# Nanobody changes against a CooT family nickel-binding protein

The target is a CooT family nickel-binding protein from a Thermoprotei archaeon.

Target sequence: MCEFKVLLTPNRVEVARDIVNAYYEDGNLILIDILGAKTPLDNTIIETINVDKEELIVIKNPLIGPILNFIKRYTECMHDKKYDRDLDLLWNYIKKRGDELLNDLRKVCQE

Starting nanobody, numbered sequentially along the chain: DVQLQASGGGSVQAGGSLRLSCVASQNISGNNPVGWYRQVPGSQRERVALILSEVIDYAGSVEGRFTISRDNAKNSIYLQMNNLKPEDSAVYYCRAYKGRDYWGQGTQVTVSS

Computed backbone of the complex, before any changes:
Amino acid sequence: MCEFKVLLTPNRVEVARDIVNAYYEDGNLILIDILGAKTPLDNTIIETINVDKEELIVIKNPLIGPILNFIKRYTECMHDKKYDRDLDLLWNYIKKRGDELLNDLRKVCQE
Amino acid sequence: DVQLQASGGGSVQAGGSLRLSCVASQNISGNNPVGWYRQVPGSQRERVALILSEVIDYAGSVEGRFTISRDNAKNSIYLQMNNLKPEDSAVYYCRAYKGRDYWGQGTQVTVSS
């Protein structure tokens, strides 16, 4: 029986253990442990699944949630052939957040 | 999953103001687009105002007169409607997108000339 430890990059900090199921809901990574308890992780994506080590390696970034919501809505709109202004709102938010992240990074890198 | 309860509608004279409120049954994060739509009988629902975190989008017909806001602590969104016109008369629905669309029951706004 595989029960996964969940480690956050790059420092491999343990954020969950005994995980037997994981899925995405509303831009969140939902972890379910062996007891059925749910742990939602916002802005988090699975980078690596290592069955041999029983590890899930995850990355956290503020763009992940919004991008997942955008992709889901985009896919729905393509299927329905009906454009929704939610796409424009989500895309504008992604652009704004991305610009802020780059500005923050420039400050850190210039110091 | 999400239940939305809208309130604040009523009758008002042209030029008047109303404030609509919508309370959600569960936390709707800044990652969930929320907002207001309106509908007159025989027409499709039309977008009035949407908000996602600090990003806001208004329909051209209400920009400058309406203001959307949210209070995450109260799981609530608001629509302040100023300088109301008879053409603003409609049933106003709050809406949240959380994996799918969730709609409130609507609240009637009637603006008389």

All structures and binding effects here come from computation rather than measurement.

## CDR2 and CDR3

Round 1 puts tryptophan in place of Ile51 and histidine in place of Val55 in CDR2, plus leucine in place of Arg95 in CDR3. The starting design has no reliable pose, so their contacts are unknown. Predicted binding is weaker. The variant has no clear pose either, leaving the drop unexplained, and the start remains the incumbent.

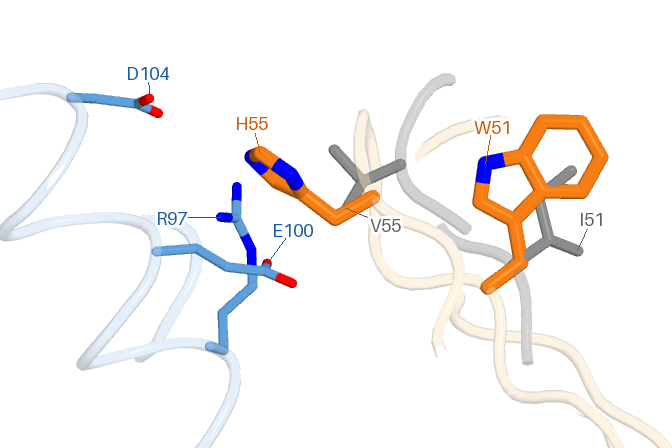
His55 and Trp51 near target Arg97, Glu100 and Asp104, with the old binder overlaid on the new pose (old side chains gray, new ones orange, target residues blue). In every panel, a dashed line is a polar contact in that particular model; only those that persist from model to model count as bonds in the text.

Round 2 tries histidine in place of Tyr97, a CDR3 residue with no established contacts. This is predicted to be deleterious and is dropped. With the pose still uncertain, there is no structural explanation.

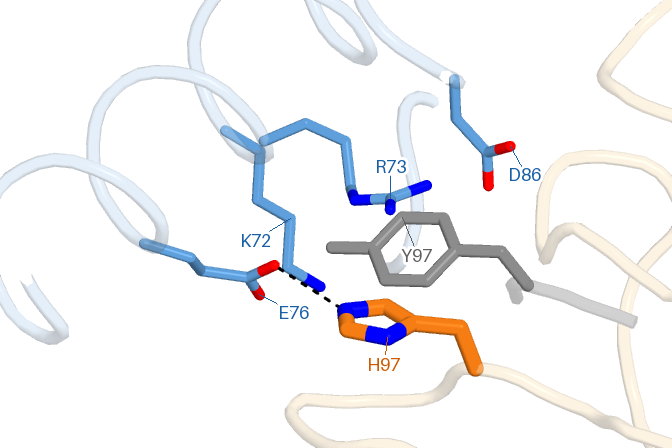
Histidine in place of Tyr97, with target Lys72, Arg73 and Glu76.

In round 3, methionine goes in place of Gly99, also in CDR3 and without known partners. Predicted binding is much stronger, and this becomes the incumbent. A credible pose appears, although Met99 only grazes target Glu25, Lys72 and Glu76. Such light contact hardly explains the gain; replacing a flexible glycine may also steady the loop.

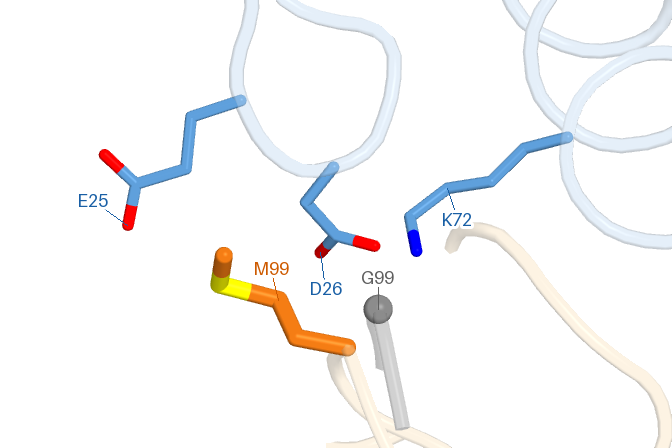
Methionine in place of Gly99, with target Glu25, Asp26 and Lys72.

Round 4 tests arginine in place of Tyr97, which now rests on target Arg73 and hydrogen-bonds to Glu76 in the same helix. Predicted binding is weaker, so tyrosine stays. Arg97 forms a salt bridge with Glu76 and still lies against Arg73, but repulsion between the arginines probably offsets that attraction.

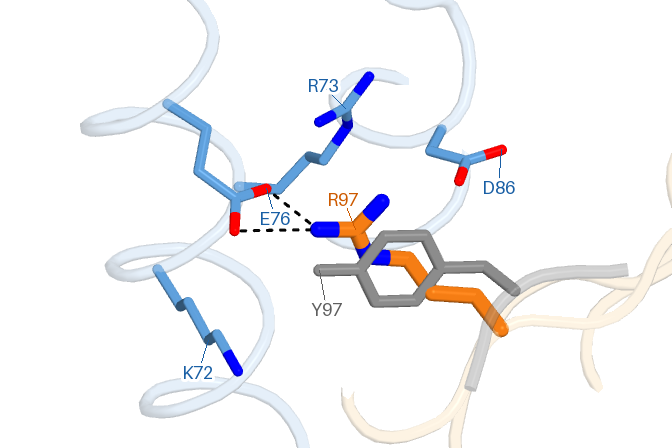
Arginine in place of Tyr97, with target Lys72, Arg73 and Glu76.

## The helical face around target Leu89 and Leu90

Round 5 combines valine in place of Pro33 (CDR1), arginine in place of Leu52 (CDR2) and tyrosine in place of Arg95. Pro33 sits against target Asp86, Leu89 and Leu90, and Leu52 against Leu89, Leu90 and Tyr93. Arg95 pairs with target Asp84 and Asp86, close to the like-charged Arg73. The set is predicted to be strongly deleterious and is discarded. No reliable pose survives. A charge in the hydrophobic patch and the removal of salt bridges are both plausible causes.

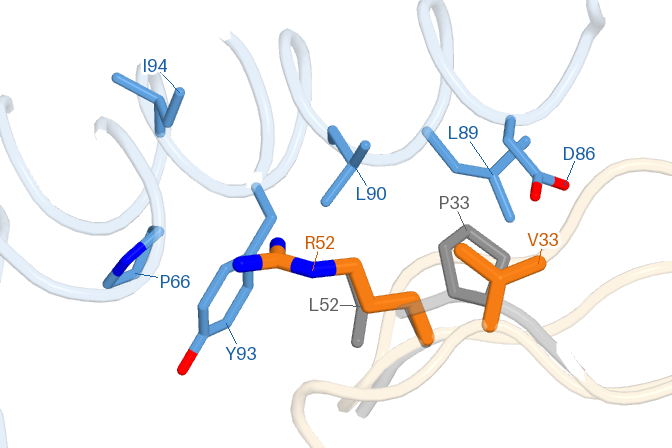
Arg52 and Val33 overlaid on the earlier pose, with target Asp86, Leu89, Leu90 and Tyr93.

Round 6 has only lysine in place of Pro33, the residue against target Asp86, Leu89 and Leu90. Predicted binding is far weaker, and the incumbent stands. The pose becomes uncertain. Despite the nearby aspartate, a long, charged side chain likely fits poorly against the leucines.

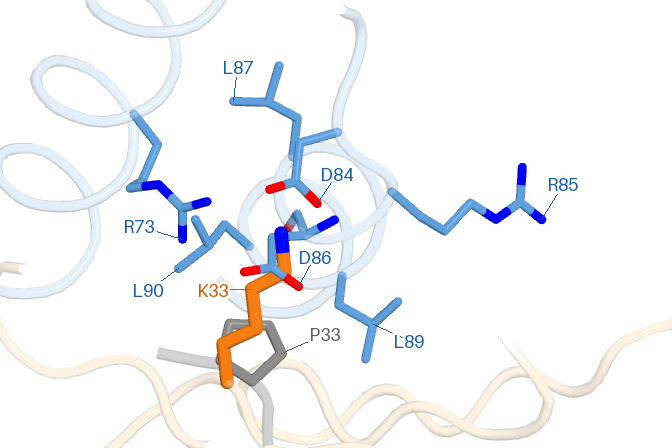
Lysine in place of Pro33, overlaid on the earlier pose, with target Asp86, Leu89 and Leu90.

## Polar contacts across the CDRs

Round 7 puts asparagine in place of Tyr97, the partner of target Arg73 and Glu76. The change is predicted to be strongly deleterious and is not kept. Asn97 merely brushes Arg73 and loses the bond to Glu76, probably because it is too short. A new salt bridge from binder Asp101 to Arg73 does not make up for it.

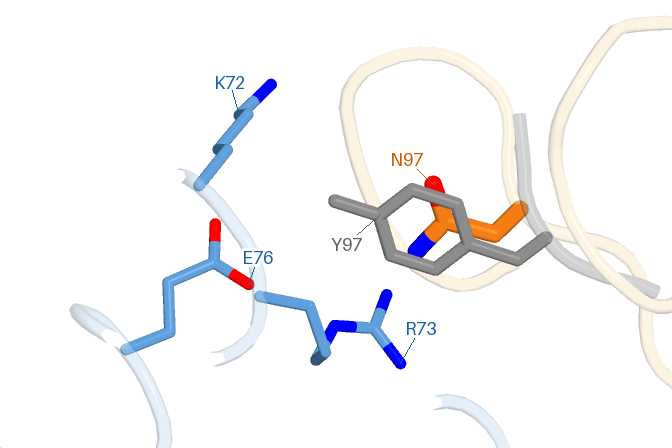
Asparagine in place of Tyr97, with target Lys72, Arg73 and Glu76.

Round 8 uses glycine in place of Asp57, a CDR2 residue that touches target Leu89 and Arg85 and forms a salt bridge with the latter. Predicted binding is much weaker, so Asp57 stays. The variant has no dependable pose. Glycine removes both charge and packing and may loosen the backbone, any of which could matter.

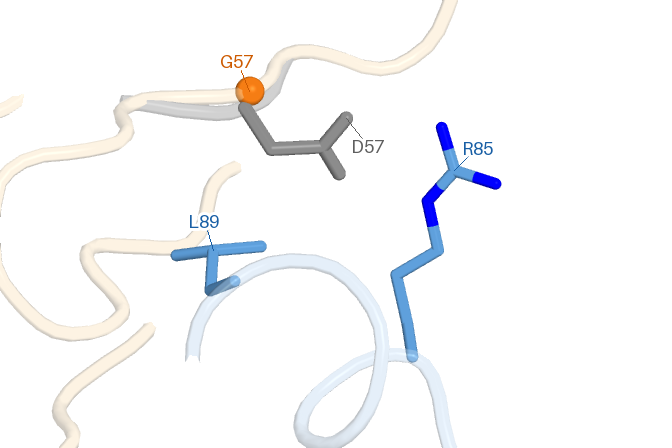
Glycine in place of Asp57, overlaid on the earlier pose, with target Arg85 and Leu89.

Round 9 brings glutamate in place of Asn31 in CDR1. The asparagine hydrogen-bonds to the backbone of target Asp26 and, through its own backbone, to Asn69. This is predicted to be beneficial, and Glu31 joins Met99 in the incumbent. Glu31 lies against target Tyr93, while binder Tyr97 gains packing on Asn69 and hydrogen bonds to Asn69 and the Arg73 backbone. Since Glu31 forms no salt bridge, the benefit may come from the loops settling differently.

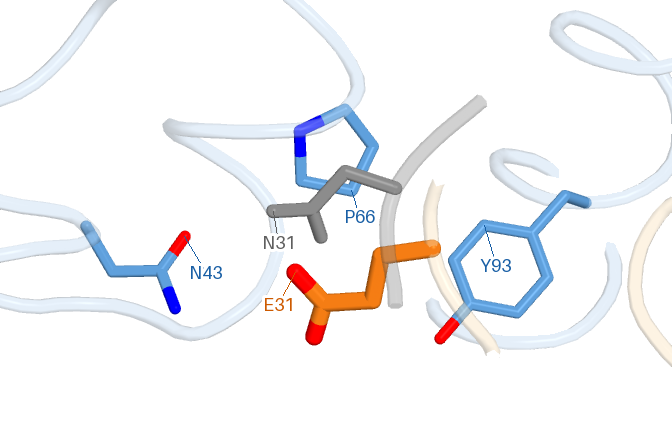
Glutamate in place of Asn31, with the old binder overlaid on the new pose, near target Asn43, Pro66 and Tyr93.

Round 10 has alanine in place of Ser53, serine in place of Glu54 and arginine in place of Tyr102. In CDR2, Ser53 touches target Tyr93 and hydrogen-bonds to Lys96, with which Glu54 forms a salt bridge. In CDR3, Tyr102 hydrogen-bonds to target Asp26. Predicted binding is far weaker, and none is retained. The pose is lost, perhaps because Lys96 is left without these polar partners.

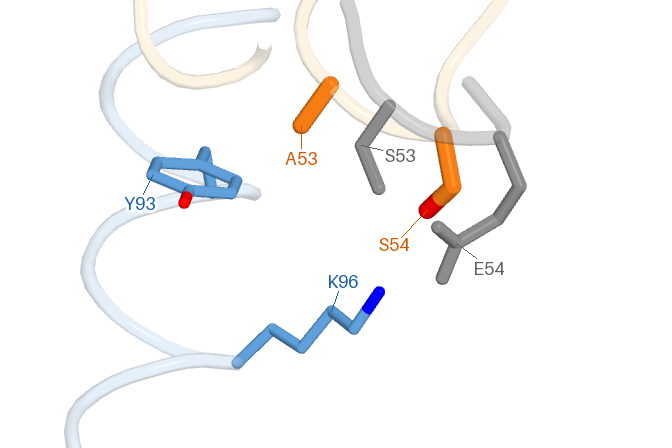
Ala53 and Ser54 overlaid on the earlier pose, with target Tyr93 and Lys96.

Round 11 tries isoleucine in place of Leu50, arginine in place of Leu52 and phenylalanine in place of Tyr97. Leu50, in CDR2, touches target Arg85, and Leu52 covers Leu89, Leu90 and Tyr93. Tyr97 packs and hydrogen-bonds along target Asn69, Arg73 and Glu76. Together they are predicted to be strongly deleterious, leaving the incumbent unchanged. No trustworthy pose emerges. Arg52 is again a suspect, but phenylalanine also lacks tyrosine's hydroxyl.

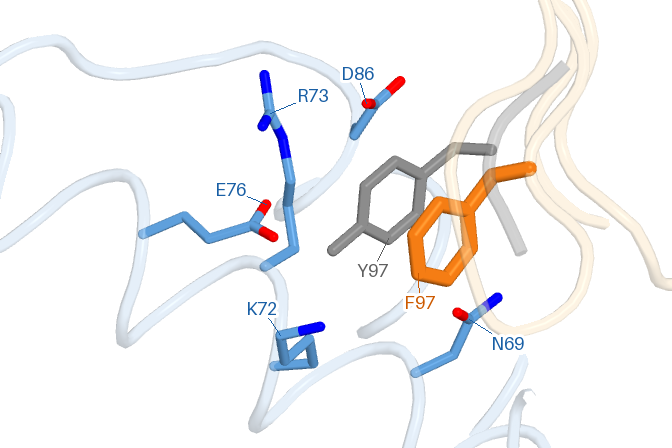
Phenylalanine in place of Tyr97, overlaid on the earlier pose, with target Asn69, Arg73 and Glu76.

Round 12 places tyrosine in place of Gly30 (CDR1), asparagine in place of Arg95 and tyrosine in place of Arg100 (CDR3). Gly30 skims target Tyr93, while Arg95 and Arg100 form salt bridges with target Asp86 and Asp26, respectively. Predicted binding is much weaker, so the set is dropped. The pose is no longer reliable, possibly through loss of these charge pairs or crowding at position 30.

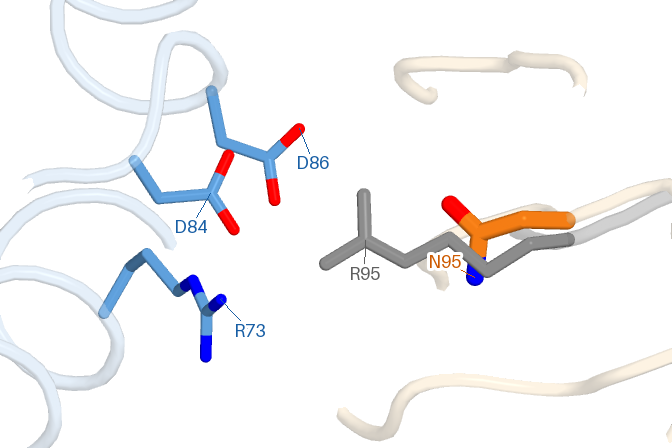
Asparagine in place of Arg95, overlaid on the earlier pose, with target Arg73, Asp84 and Asp86.

## The leucine patch and the neighboring helix

Round 13 combines isoleucine in place of Pro33, alanine in place of Ser53 and arginine in place of Tyr102. Pro33 rests on target Asp86 and Leu90, Ser53 contacts Tyr93 and Lys96, and Tyr102 bonds to Asp26. Predicted binding is stronger, and all three enter the incumbent.

Ile33 keeps proline's partners, Ala53 stays on Tyr93 without the Lys96 hydrogen bond, and Arg102 forms a salt bridge with Asp26. That charge pair or better hydrophobic packing could help, but neither is isolated. Ala53 and Arg102 also appear in round 10, which points toward Ser54 as the problem there, unless Ile33 compensates here.

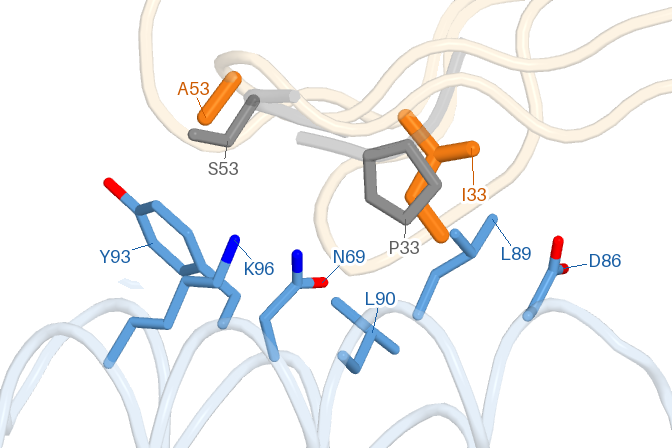
Ile33 and Ala53 with target Asp86, Leu90, Tyr93 and Lys96.

Round 14 revisits histidine in place of Tyr97, which now packs on target Arg73 and Glu76 and hydrogen-bonds to Glu76. It is predicted to be strongly deleterious, and tyrosine remains. His97 bonds to target Asn69 instead, suggesting that the smaller ring cannot span tyrosine's partners.

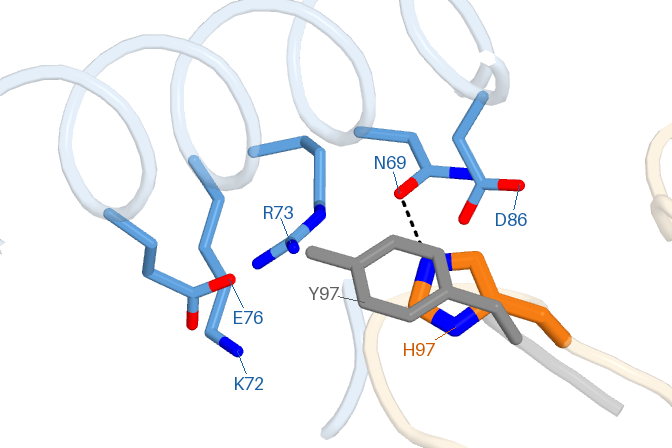
Histidine in place of Tyr97, with target Asn69, Arg73 and Glu76.

Round 15 tests arginine in place of Leu52 alone, at its seat on target Leu89, Leu90 and Tyr93. Predicted binding is far weaker, and the incumbent holds. The pose is lost, likely because this hydrophobic patch cannot accommodate a bulky charged group. This change could be enough to explain rounds 5 and 11.

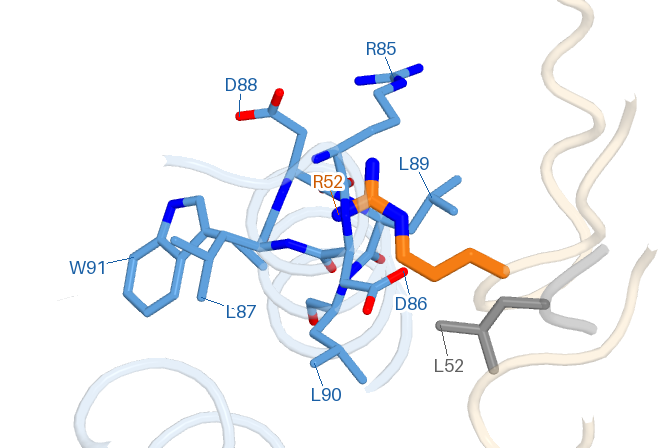
Arginine in place of Leu52, overlaid on the earlier pose, with target Asp86, Leu89 and Leu90.

In round 16, threonine goes in place of Tyr97, again at target Arg73 and Glu76. With predicted binding much weaker, it is not adopted. Thr97 touches and hydrogen-bonds to Arg73 but misses Glu76, and binder Glu31 and Met99 lose backbone bonds to target Asn69. Insufficient reach again seems likely.

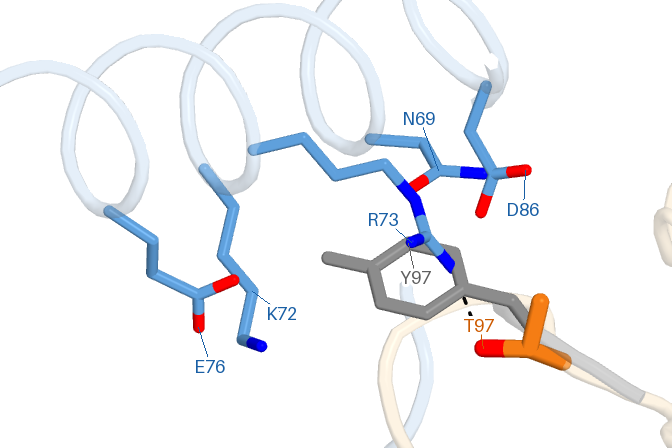
Threonine in place of Tyr97, with target Asn69, Arg73 and Glu76.

Round 17 joins serine in place of Gly30, serine in place of Glu54 and histidine in place of Tyr97. Gly30 lightly touches target Tyr93, Glu54 pairs with Lys96, and Tyr97 spans Arg73 and Glu76. The combination is predicted to be strongly deleterious and is set aside. No clear pose remains. His97 is costly by itself, and losing the Lys96 salt bridge may add to that.

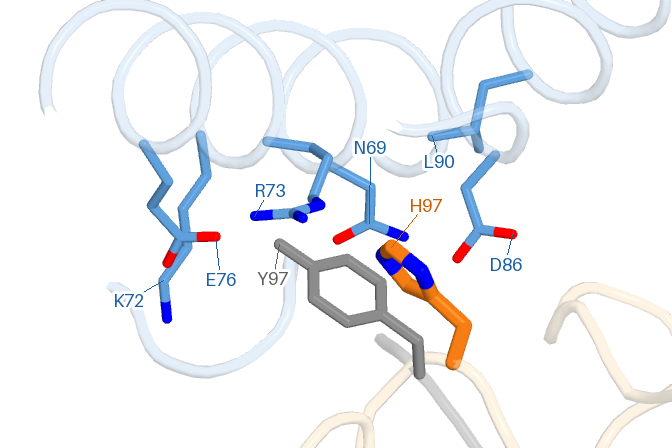
Histidine in place of Tyr97, overlaid on the earlier pose, with target Asn69, Arg73 and Glu76.

Round 18 puts tyrosine in place of Ile33, which packs on target Asp86 and Leu90. Predicted binding is much weaker, so isoleucine stays. Tyr33 retains only Leu90, and binder Asp57 loses its packing and salt bridge with target Arg85. The large ring probably shifts the surrounding interface.

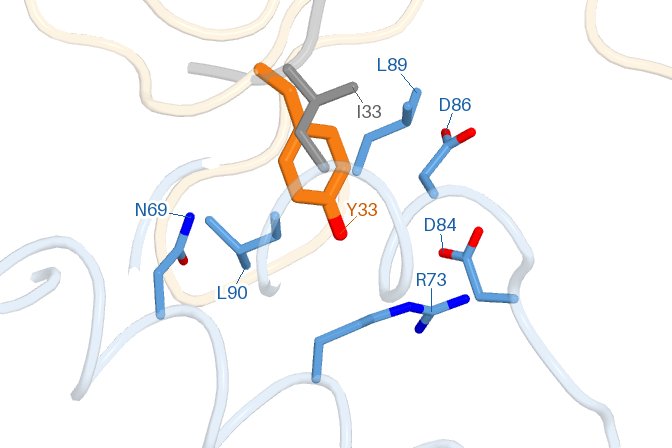
Tyrosine in place of Ile33, with target Asp86, Leu89 and Leu90.

## The whole interface

The best design is the round 13 incumbent, carrying Glu31, Ile33, Ala53, Met99 and Arg102. Its modelled interface is confident, and its predicted binding is much stronger than the start's.

Final sequence: DVQLQASGGGSVQAGGSLRLSCVASQNISGENIVGWYRQVPGSQRERVALILAEVIDYAGSVEGRFTISRDNAKNSIYLQMNNLKPEDSAVYYCRAYKMRDRWGQGTQVTVSS

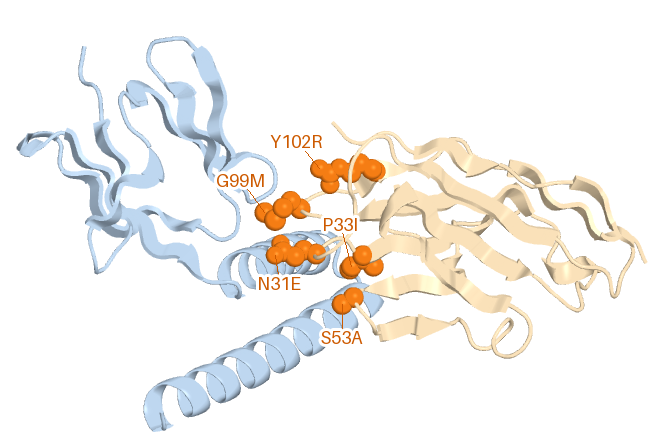
The final complex, with the target pale blue, the binder pale orange and the side chains that differ from the start as orange spheres.

The predictions favor compact nonpolar side chains on the target's Leu89, Leu90 and Tyr93 patch: binder Leu52 and Ile33, supported by Leu50, Ala53 and Val55. On the neighboring helix, they favor Tyr97, whose ring and hydroxyl together reach target Arg73 and Glu76. They also favor Met99, which ends up against target Asp26, Gly27, Leu68, Asn69 and Lys72, and Glu31, now on target Gly65 and Pro66.

Around these, the favored design matches charges: binder Asp57 with target Arg85, Glu54 with Lys96, Arg95 with Asp86, and Arg100 and Arg102 with Asp26. Of those residues, only Asp57 is tested alone. The predictions argue against arginine at binder position 52, lysine or tyrosine at 33, glycine at 57, and smaller or positively charged replacements for Tyr97.